A binder for this site on thioredoxin from Bacillales has to cover exposed tryptophan and isoleucine side chains that lie among charged and polar groups. Burying nonpolar surface is favorable, but stripping water from the neighboring charges is costly unless the binder offers them partners.

Target sequence: MTNLNEWFDKGLTAEAYKDQMESHKENMVSVYEQFTLPEDETFFEKLKEQKLRAIVITEDWCGDAMMNNPVLLKLAERSGIDVRFILRDSNIELMDQYLTNGKSRAIPIFIFIDQNGKELAKWGPRAKKVQAFVDEARSNLPAKEDPAFKDGQQLMIKQLTAAYTEREDFWNEVYRELKDQLTMVKSAN

Starting minibinder, 66 residues: QPLPFDLDDDDDDLLQEIFFLQKWFIDQARAAGASREEVARLRAALQEQLTLDDVRRLYERFQRAR

The predicted pose of the binder on its target:
Amino acid sequence: MTNLNEWFDKGLTAEAYKDQMESHKENMVSVYEQFTLPEDETFFEKLKEQKLRAIVITEDWCGDAMMNNPVLLKLAERSGIDVRFILRDSNIELMDQYLTNGKSRAIPIFIFIDQNGKELAKWGPRAKKVQAFVDEARSNLPAKEDPAFKDGQQLMIKQLTAAYTEREDFWNEVYRELKDQLTMVKSAN
Amino acid sequence: QPLPFDLDDDDDDLLQEIFFLQKWFIDQARAAGASREEVARLRAALQEQLTLDDVRRLYERFQRAR
């Protein structure tokens, strides 16, 4: 399957994706309900005219997906962007076309397409500000050989999860990066 | 059966692959008929598998039980 229209048609709706989630579902819904779109009426109306679609490569076990997906969904609802979710682990053919740094199967990846299935932009897996936070948290871990490493890593995962579900400045930074990507697109519709 | 794909030593990739393998083991337990309570207990145990050695040992034990 090599056409992005075909991948889009295979994807789950947001409701179907939510219904099959087994990890992070309540947190994703919480971020969705708490996130308030900035006032950007001209931007939203311009996007609506372009009739964009989005393919999201995702899995429910991924904390970045739990935070980033609801931000995209709120933007998409306001801007008339039709969104479909593709599970990474059963669709490696698509995932391997969107490797991070040419190597990593990192998620989520947002692929913005026009009505003809042409890729106009992509974004993911993580906003720069969020990446800096993760890098700092990781730098505070003990060495991998240290007996304290497992406990430190577990605490780090709890710290990241709490920040992802509570920090509005992270959600706003994801939005800002999405806006930057989408301001540059021009649909061939 | 071999692992679904090779584990990498990049720290970001390693954590994502550990989370993938935790879900994969849950899926295998369901396919073998595990109850909701058994799946919940396995999920709780898997949350302690945050090193490459722990993941490898769990996978080897699972392979032997099949």
């Amino acid at each position: 399957m090599t056409n992005l229209n075909e991948w889009f048609d295979k994807g789950l709706t947001a409701e179907a994706y939510k219904d099959q989630m087994e990890s992070h579902k309540e947190n994703m819904v919480s971020v969705y309900e708490q996130f308030t779109l900035p006032e950007d009426e001209t931007f939203f109306e311009k996007l609506k005219e372009q009739k964009l679609r989005a393919i999201v490569i995702t899995e429910d076990w991924c904390g970045d997906a739990m935070m980033n997906n609801p931000v995209l969904l709120k933007l998409a609802e306001r801007s008339g962007i039709d969104v479909r979710f593709i599970l990474r682990d059963s669709n490696i053919e698509l995932m391997d076309q969107y490797l991070t740094n040419g190597k990593s199967r990192a998620i989520p990846i947002f692929i913005f397409i026009d009505q003809n299935g042409k890729e106009l932009a992509k974004w993911g897996p993580r906003a720069k500000k969020v990446q800096a936070f993760v890098d700092e948290a990781r730098s505070n871990l003990p060495a991998k050989e240290d007996p304290a490493f497992k406990d430190g890593q577990q605490l780090m995962i709890k710290q990241l999860t709490a920040a992802y579900t509570e920090r509005e400045d992270f959600w706003n930074e994801v939005y800002r990066e999405l806006k930057d990507q989408l301001t540059m697109v021009k649909s061939a519709n | 059966q071999p692992l679904p794909f090779d584990l990498d030593d990049d720290d970001d990739d390693l954590l994502q692959e550990i989370f993938f393998l935790q879900k994969w083991f849950i899926d295998q337990a369901r396919a073998a008929g595990a109850s909701r309570e058994e799946v919940a207990r396995l999920r709780a145990a898997l949350q302690e598998q945050l090193t490459l050695d722990d993941v490898r040992r769990l996978y080897e034990r699972f392979q032997r039980a099949r």

All structures and binding effects here are computed predictions, not experimental measurements. Each design in this ranked series is made from the running best and compared with it, and substitutions always refer to the binder.

We begin with Asp13Glu, in the loop before helix 1, where Asp13 rests against the target's Ser104 and hydrogen-bonds to it. For Asp13Glu, predicted binding to the target is lower. No reliable bound arrangement emerges. Glutamate keeps the charge but adds a methylene, so the extra reach may fit poorly in the loop as it stands.

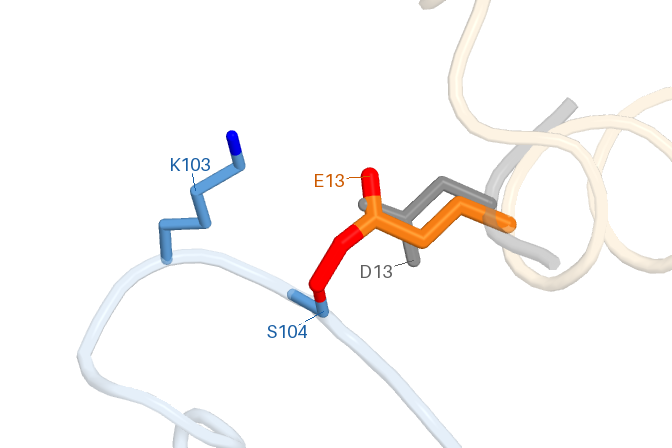
Asp13Glu near target Lys103 and Ser104, with the old side chain gray, the new one orange and target residues blue. Dashes in these pictures mark polar contacts in a single prediction; only those that persist from model to model count as bonds in the text.

Leu50Gly removes a loop side chain that lies against the target's Gln153, Gln154 and Ile157. The variant shows a predicted loss of affinity, and its placement on the target is uncertain. In this background, the binder probably depends on leucine's contact with that target helix.

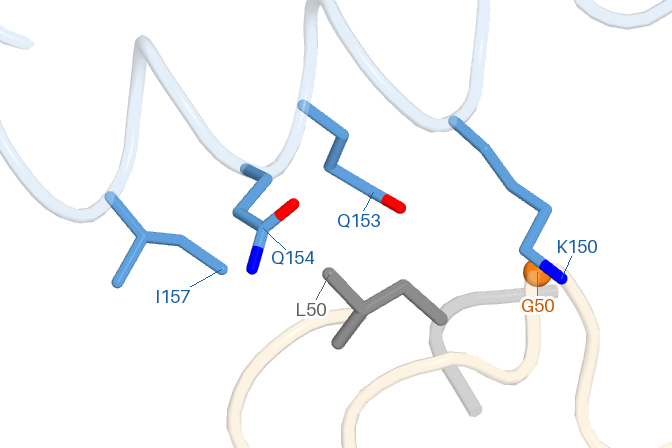
Leu50Gly, laid onto the earlier design's pose, with target Lys150, Gln153, Gln154 and Ile157.

Asp9Ile+Asp54Arg replaces two acids. Loop residue Asp9 only grazes the target's Lys144, while Asp54, in helix 3, forms a salt bridge with the target's Lys150. Introducing the pair is predicted to decrease affinity. The complex is poorly defined. Arginine may repel Lys150, although its effect cannot be separated from that of the isoleucine.

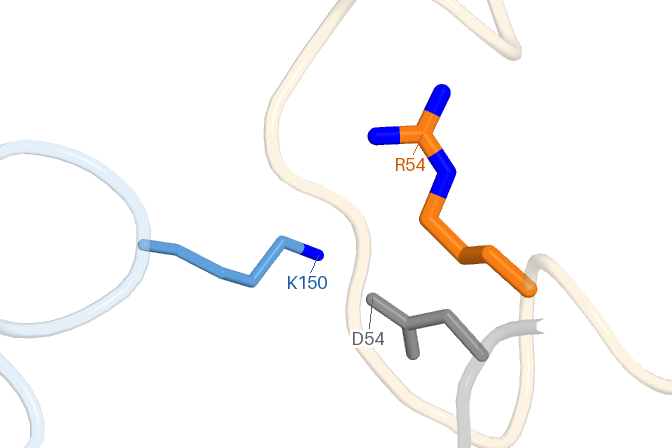
Asp54Arg, overlaid on the earlier design's pose, with target Lys150.

In Phe20Asp+Thr51Asp, two uncharged residues become acids. Phe20 in helix 1 contacts the target's Trp61 and Asp89, and loop residue Thr51 contacts its Phe149 and Lys150. Following these substitutions, the modelled complex is less stable, with no dependable binding geometry. Aspartate at position 20 would give up aromatic packing and bring like charges together, but either substitution could be responsible.

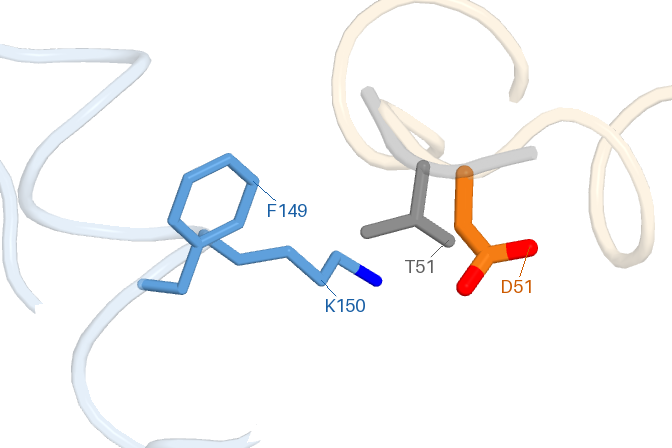
Thr51Asp, placed on the earlier design's pose, with target Phe149 and Lys150.

Asp13Glu+Lys23Arg preserves both charges. Asp13 hydrogen-bonds to the target's Ser104, while Lys23 in helix 1 pairs with the target's Glu22 and lies against its Trp61. This binder is expected to be looser than the running best. Its contacts cannot be assigned with confidence. Since Asp13Glu alone also ranks lower, the result says little about arginine.

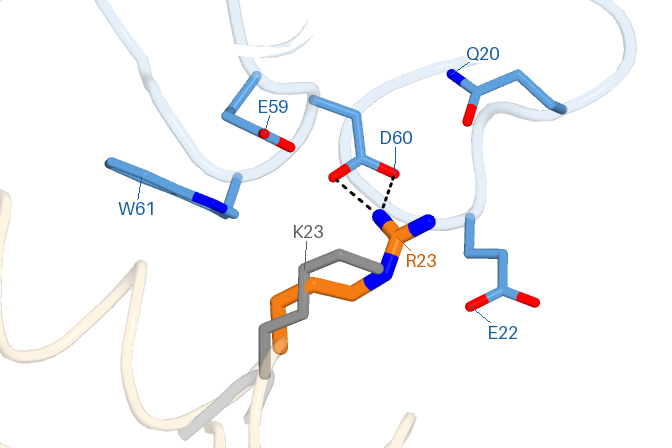
Lys23Arg with target Gln20, Glu22, Glu59, Asp60 and Trp61.

Glu17Asn+Phe20Tyr alters helix 1, where Glu17 forms a salt bridge with the target's Arg88 and Phe20 meets its Trp61 and Asp89. Predicted binding by this variant trails that of the running best. No convincing docked structure results. The lost charge or a poorly accommodated tyrosine hydroxyl could each contribute.

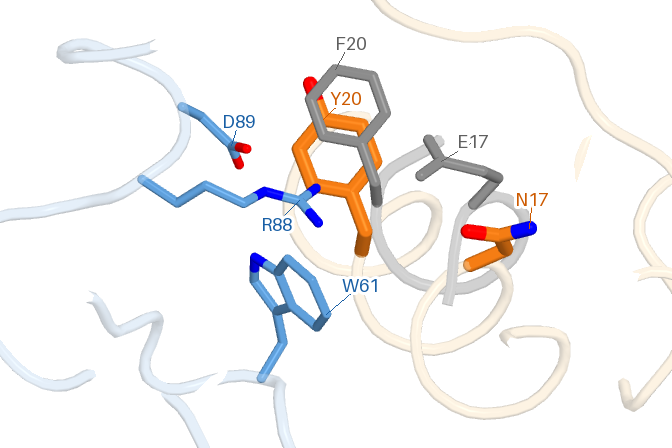
Glu17Asn+Phe20Tyr with target Trp61, Arg88 and Asp89.

Asp8Ser replaces a loop acid that pairs with the target's Lys103. For this substitution, computed binding holds about steady, and the starting design remains the running best. Ser8 only brushes the target's Lys144, and the bridge from binder Asp54 to target Lys150 also disappears. Neither ion pair seems essential, perhaps because water competes well for exposed charges.

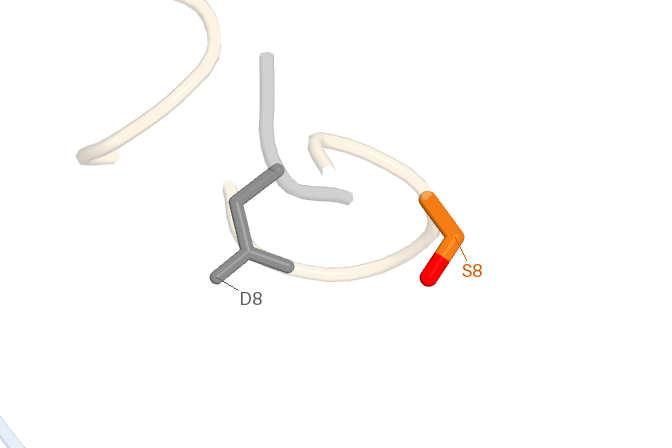
Asp8Ser, with the old binder laid onto the new pose and no target residue near enough to draw.

Lys23Met keeps a long side chain but removes its charge, at the position where lysine meets the target's Glu22 and Trp61. The prediction is a loss of affinity, without a well-defined complex. Methionine could still cover tryptophan, so the result suggests that the positive tip matters here.

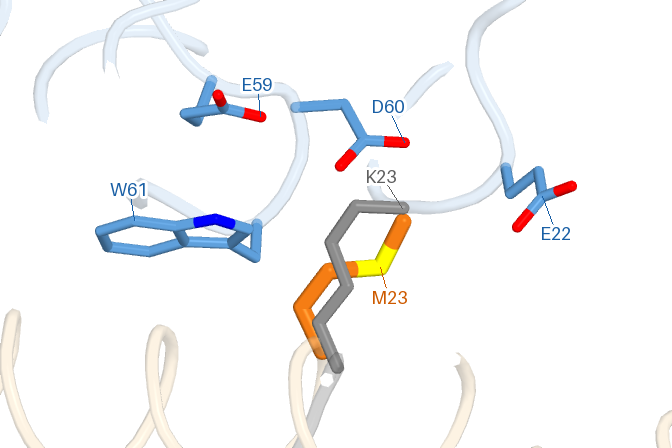
Lys23Met with target Glu22, Glu59, Asp60 and Trp61.

Glu17Asn+Phe19Gln puts two amides on helix 1. Glu17 pairs with the target's Arg88, and Phe19 touches its Trp61 and Ile157. Introducing both leaves predicted affinity about unchanged, and neither is kept. Asn17 has no lasting target contact, and Gln19 retains only Trp61.

Elsewhere, binder Asp11 and Asp12 gain hydrogen bonds to target Ser104 and Arg138 respectively, binder Gln16 reaches target Cys62, and binder Leu15 leaves target Gln153. The gains may offset the losses. Tolerance of Asn17 here also points tentatively to tyrosine as the difficulty in Glu17Asn+Phe20Tyr.

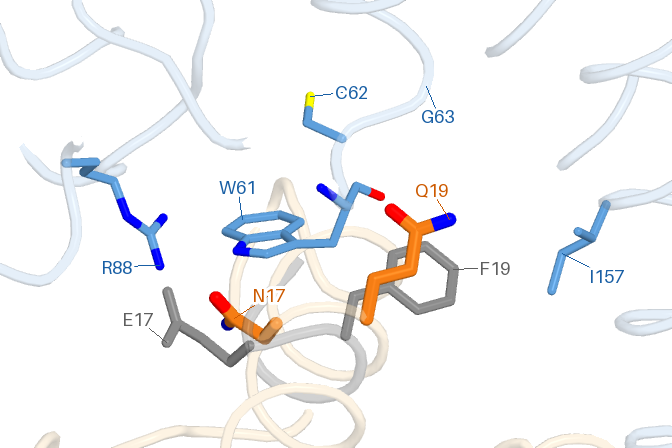
Glu17Asn+Phe19Gln with target Trp61, Cys62, Gly63, Arg88 and Ile157.

Asp9Arg+Leu50Lys places positive charges in two loops. Asp9 lightly touches the target's Lys144, and Leu50 sits against its Gln153, Gln154 and Ile157. Following this change, the complex is predicted to be less stable. The binder has no trustworthy placement. Both new charges would lie near target lysines, so repulsion is plausible at either position.

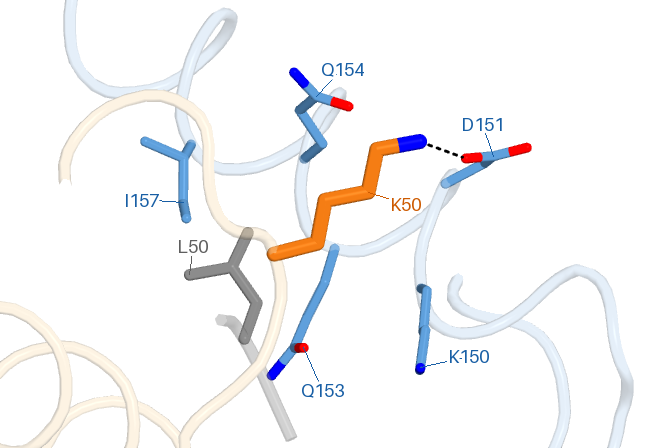
Leu50Lys with target Lys150, Asp151, Gln153, Gln154 and Ile157.

Asp12Pro+Asp13Glu changes adjacent loop residues. Asp12 forms salt bridges with the target's Arg126 and Arg138, and Asp13 hydrogen-bonds to its Ser104. This binder is predicted to be far tighter, and it becomes the running best.

Glu13 takes over both arginines and nestles against the target's Ser104 and Ala106. Pro12 makes a backbone hydrogen bond to Arg138, while binder Asp11 picks up a hydrogen bond to Ser104. Proline restricts the backbone and may thereby aim the longer acid at the arginines. Glu13 ranks lower without it, and Pro12 is not tested alone, so the gain belongs to the pair.

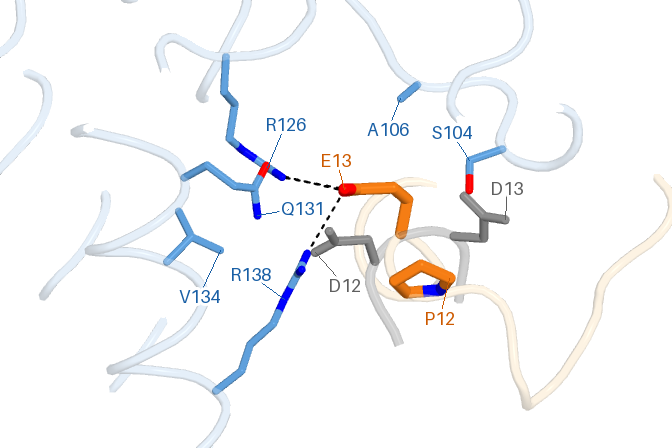
Asp12Pro+Asp13Glu with target Ser104, Ala106, Arg126, Gln131, Val134 and Arg138.

Asp6Glu+Asp11Asn lies in the same loop, where Asp6 has no persistent target contact and Asp11 now hydrogen-bonds to the target's Ser104. Modelled binding falls behind that of the running best. Asn11 keeps the hydrogen bond and Glu6 still has no steady partner, so the contacts do not explain the decline.

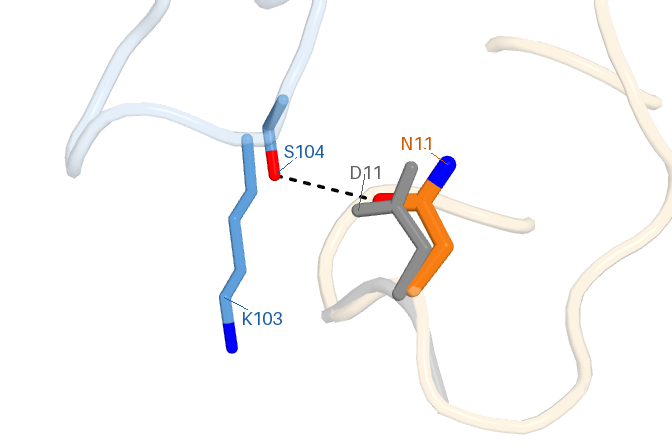
Asp11Asn with target Lys103 and Ser104.

Leu50Phe enlarges a loop side chain that now touches the target's Gln154 and Ile157. For Leu50Phe, predicted binding is about level, and leucine stays. Phe50 keeps those contacts and adds packing and a backbone hydrogen bond with target Gln153, while binder Thr51 loses contact with target Lys150. Extra bulk appears to bring no net benefit.

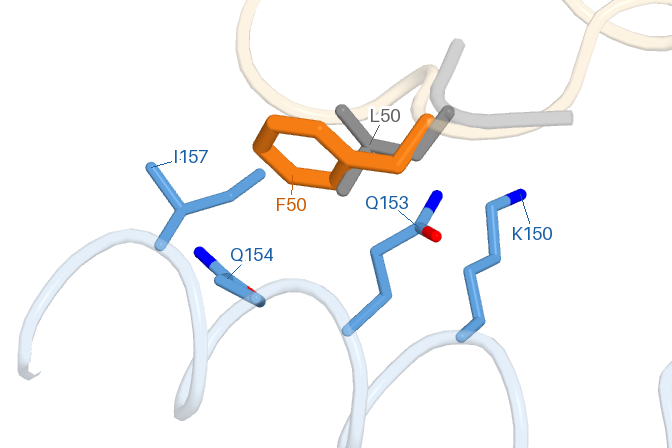
Leu50Phe with target Lys150, Gln153, Gln154 and Ile157.

Lys23Arg is next made on its own. In the running best, Lys23 leans on the target's Trp61 but lacks its earlier salt bridge. The variant gives a predicted affinity gain and is carried forward. Arg23 keeps Trp61, bridges to the target's Glu22 and Asp60, and hydrogen-bonds to its Ser23, while binder Leu50 regains target Gln153. The broad guanidinium group probably serves several polar partners more readily than lysine can, and methionine offers them nothing comparable.

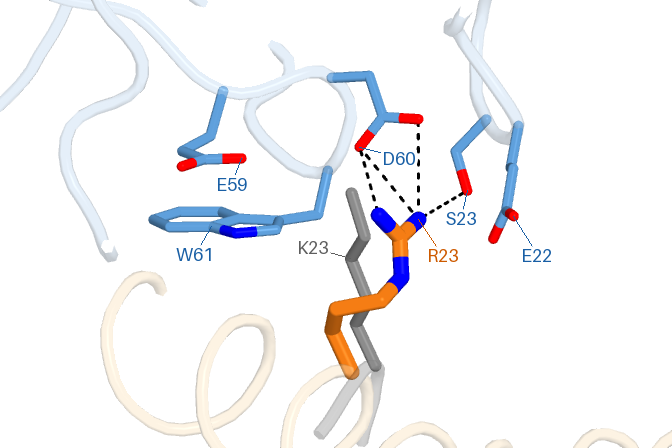
Lys23Arg with target Glu22, Ser23, Glu59, Asp60 and Trp61.

Leu50Gly is now made in a binder carrying Pro12, Glu13 and Arg23, with leucine against the target's Gln153, Gln154 and Ile157. Following the substitution, the modelled complex is far more stable, and this design becomes the running best.

Gly50 makes a backbone hydrogen bond to Gln153, and binder Phe5, distant in sequence, settles onto the target's Arg88, Ile92 and Arg105. Binder Asp8 and Thr51 lose packing with target Lys103 and Phe149 respectively, and binder Asp54 loses its bridge to target Lys150. The same substitution ranks lower in the starting design. One interpretation is that a binder better anchored elsewhere can spare leucine and use glycine's small size and flexibility to reseat itself.

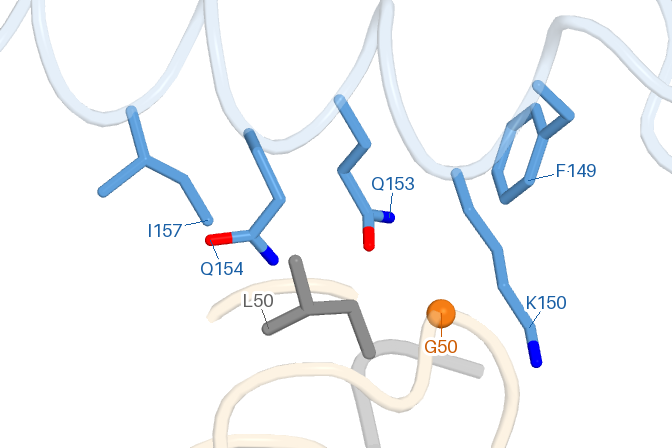
Leu50Gly with target Phe149, Lys150, Gln153, Gln154 and Ile157.

Gln47Thr changes a helix 2 residue that makes a backbone hydrogen bond to the target's Gln154. Predicted binding resembles that of the running best, so glutamine is retained. Thr47 makes the same bond, as is reasonable for a contact that does not use the side chain.

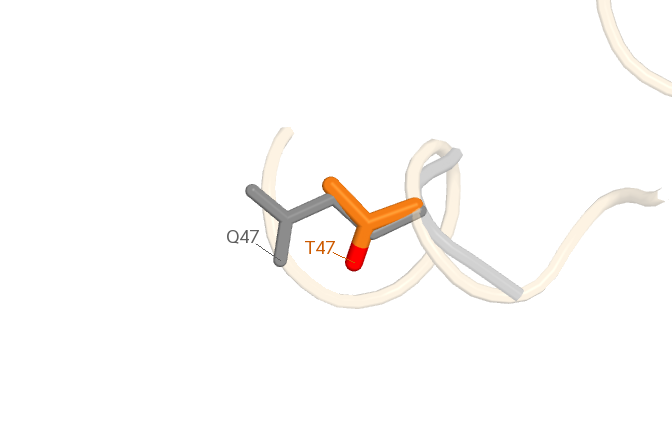
Gln47Thr, with no target residue close enough to be shown.

The best design overall is Asp12Pro+Asp13Glu+Lys23Arg+Leu50Gly, which ranks far above the start and has a confidently predicted interface.

Its sequence: QPLPFDLDDDDPELLQEIFFLQRWFIDQARAAGASREEVARLRAALQEQGTLDDVRRLYERFQRAR

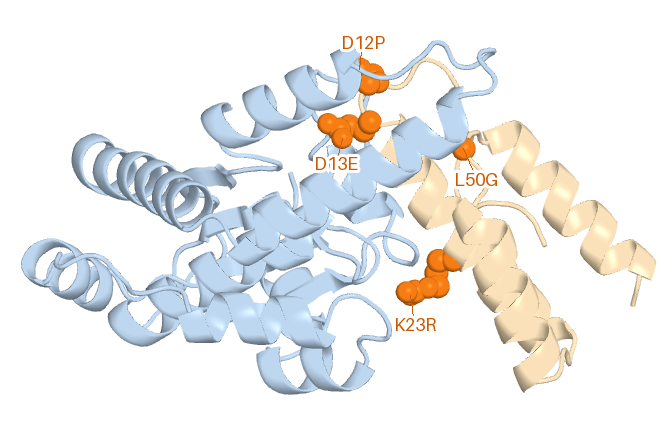
The whole final complex, with the target pale blue, the binder pale orange and side chains that differ from the start as orange spheres.

The predictions favor a binder whose helix 1 surrounds the target's Trp61 with Gln16, Phe19, Phe20 and Arg23, while Leu15 and Phe19 cover the target's Ile157. Position 23 does best as arginine, which in the best design also reaches target Asp60 and Ser23, leaving target Glu22 to binder Arg30. Phenylalanine is the safest choice at position 20, though its replacements are tested only in pairs. Positions 17 and 19 tolerate amides when changed together.

In the loops, the predictions favor Pro12 together with Glu13, which presents an acid to the target's Arg126, alongside an Asp11 that hydrogen-bonds to its Ser104. With these and Arg23 in place, glycine is preferred at position 50, accompanied by packing from binder Phe5. They argue against removing the charge at position 23, against Glu13 or Gly50 alone in the starting background and, less certainly, against adding positive charges near the target's lysines.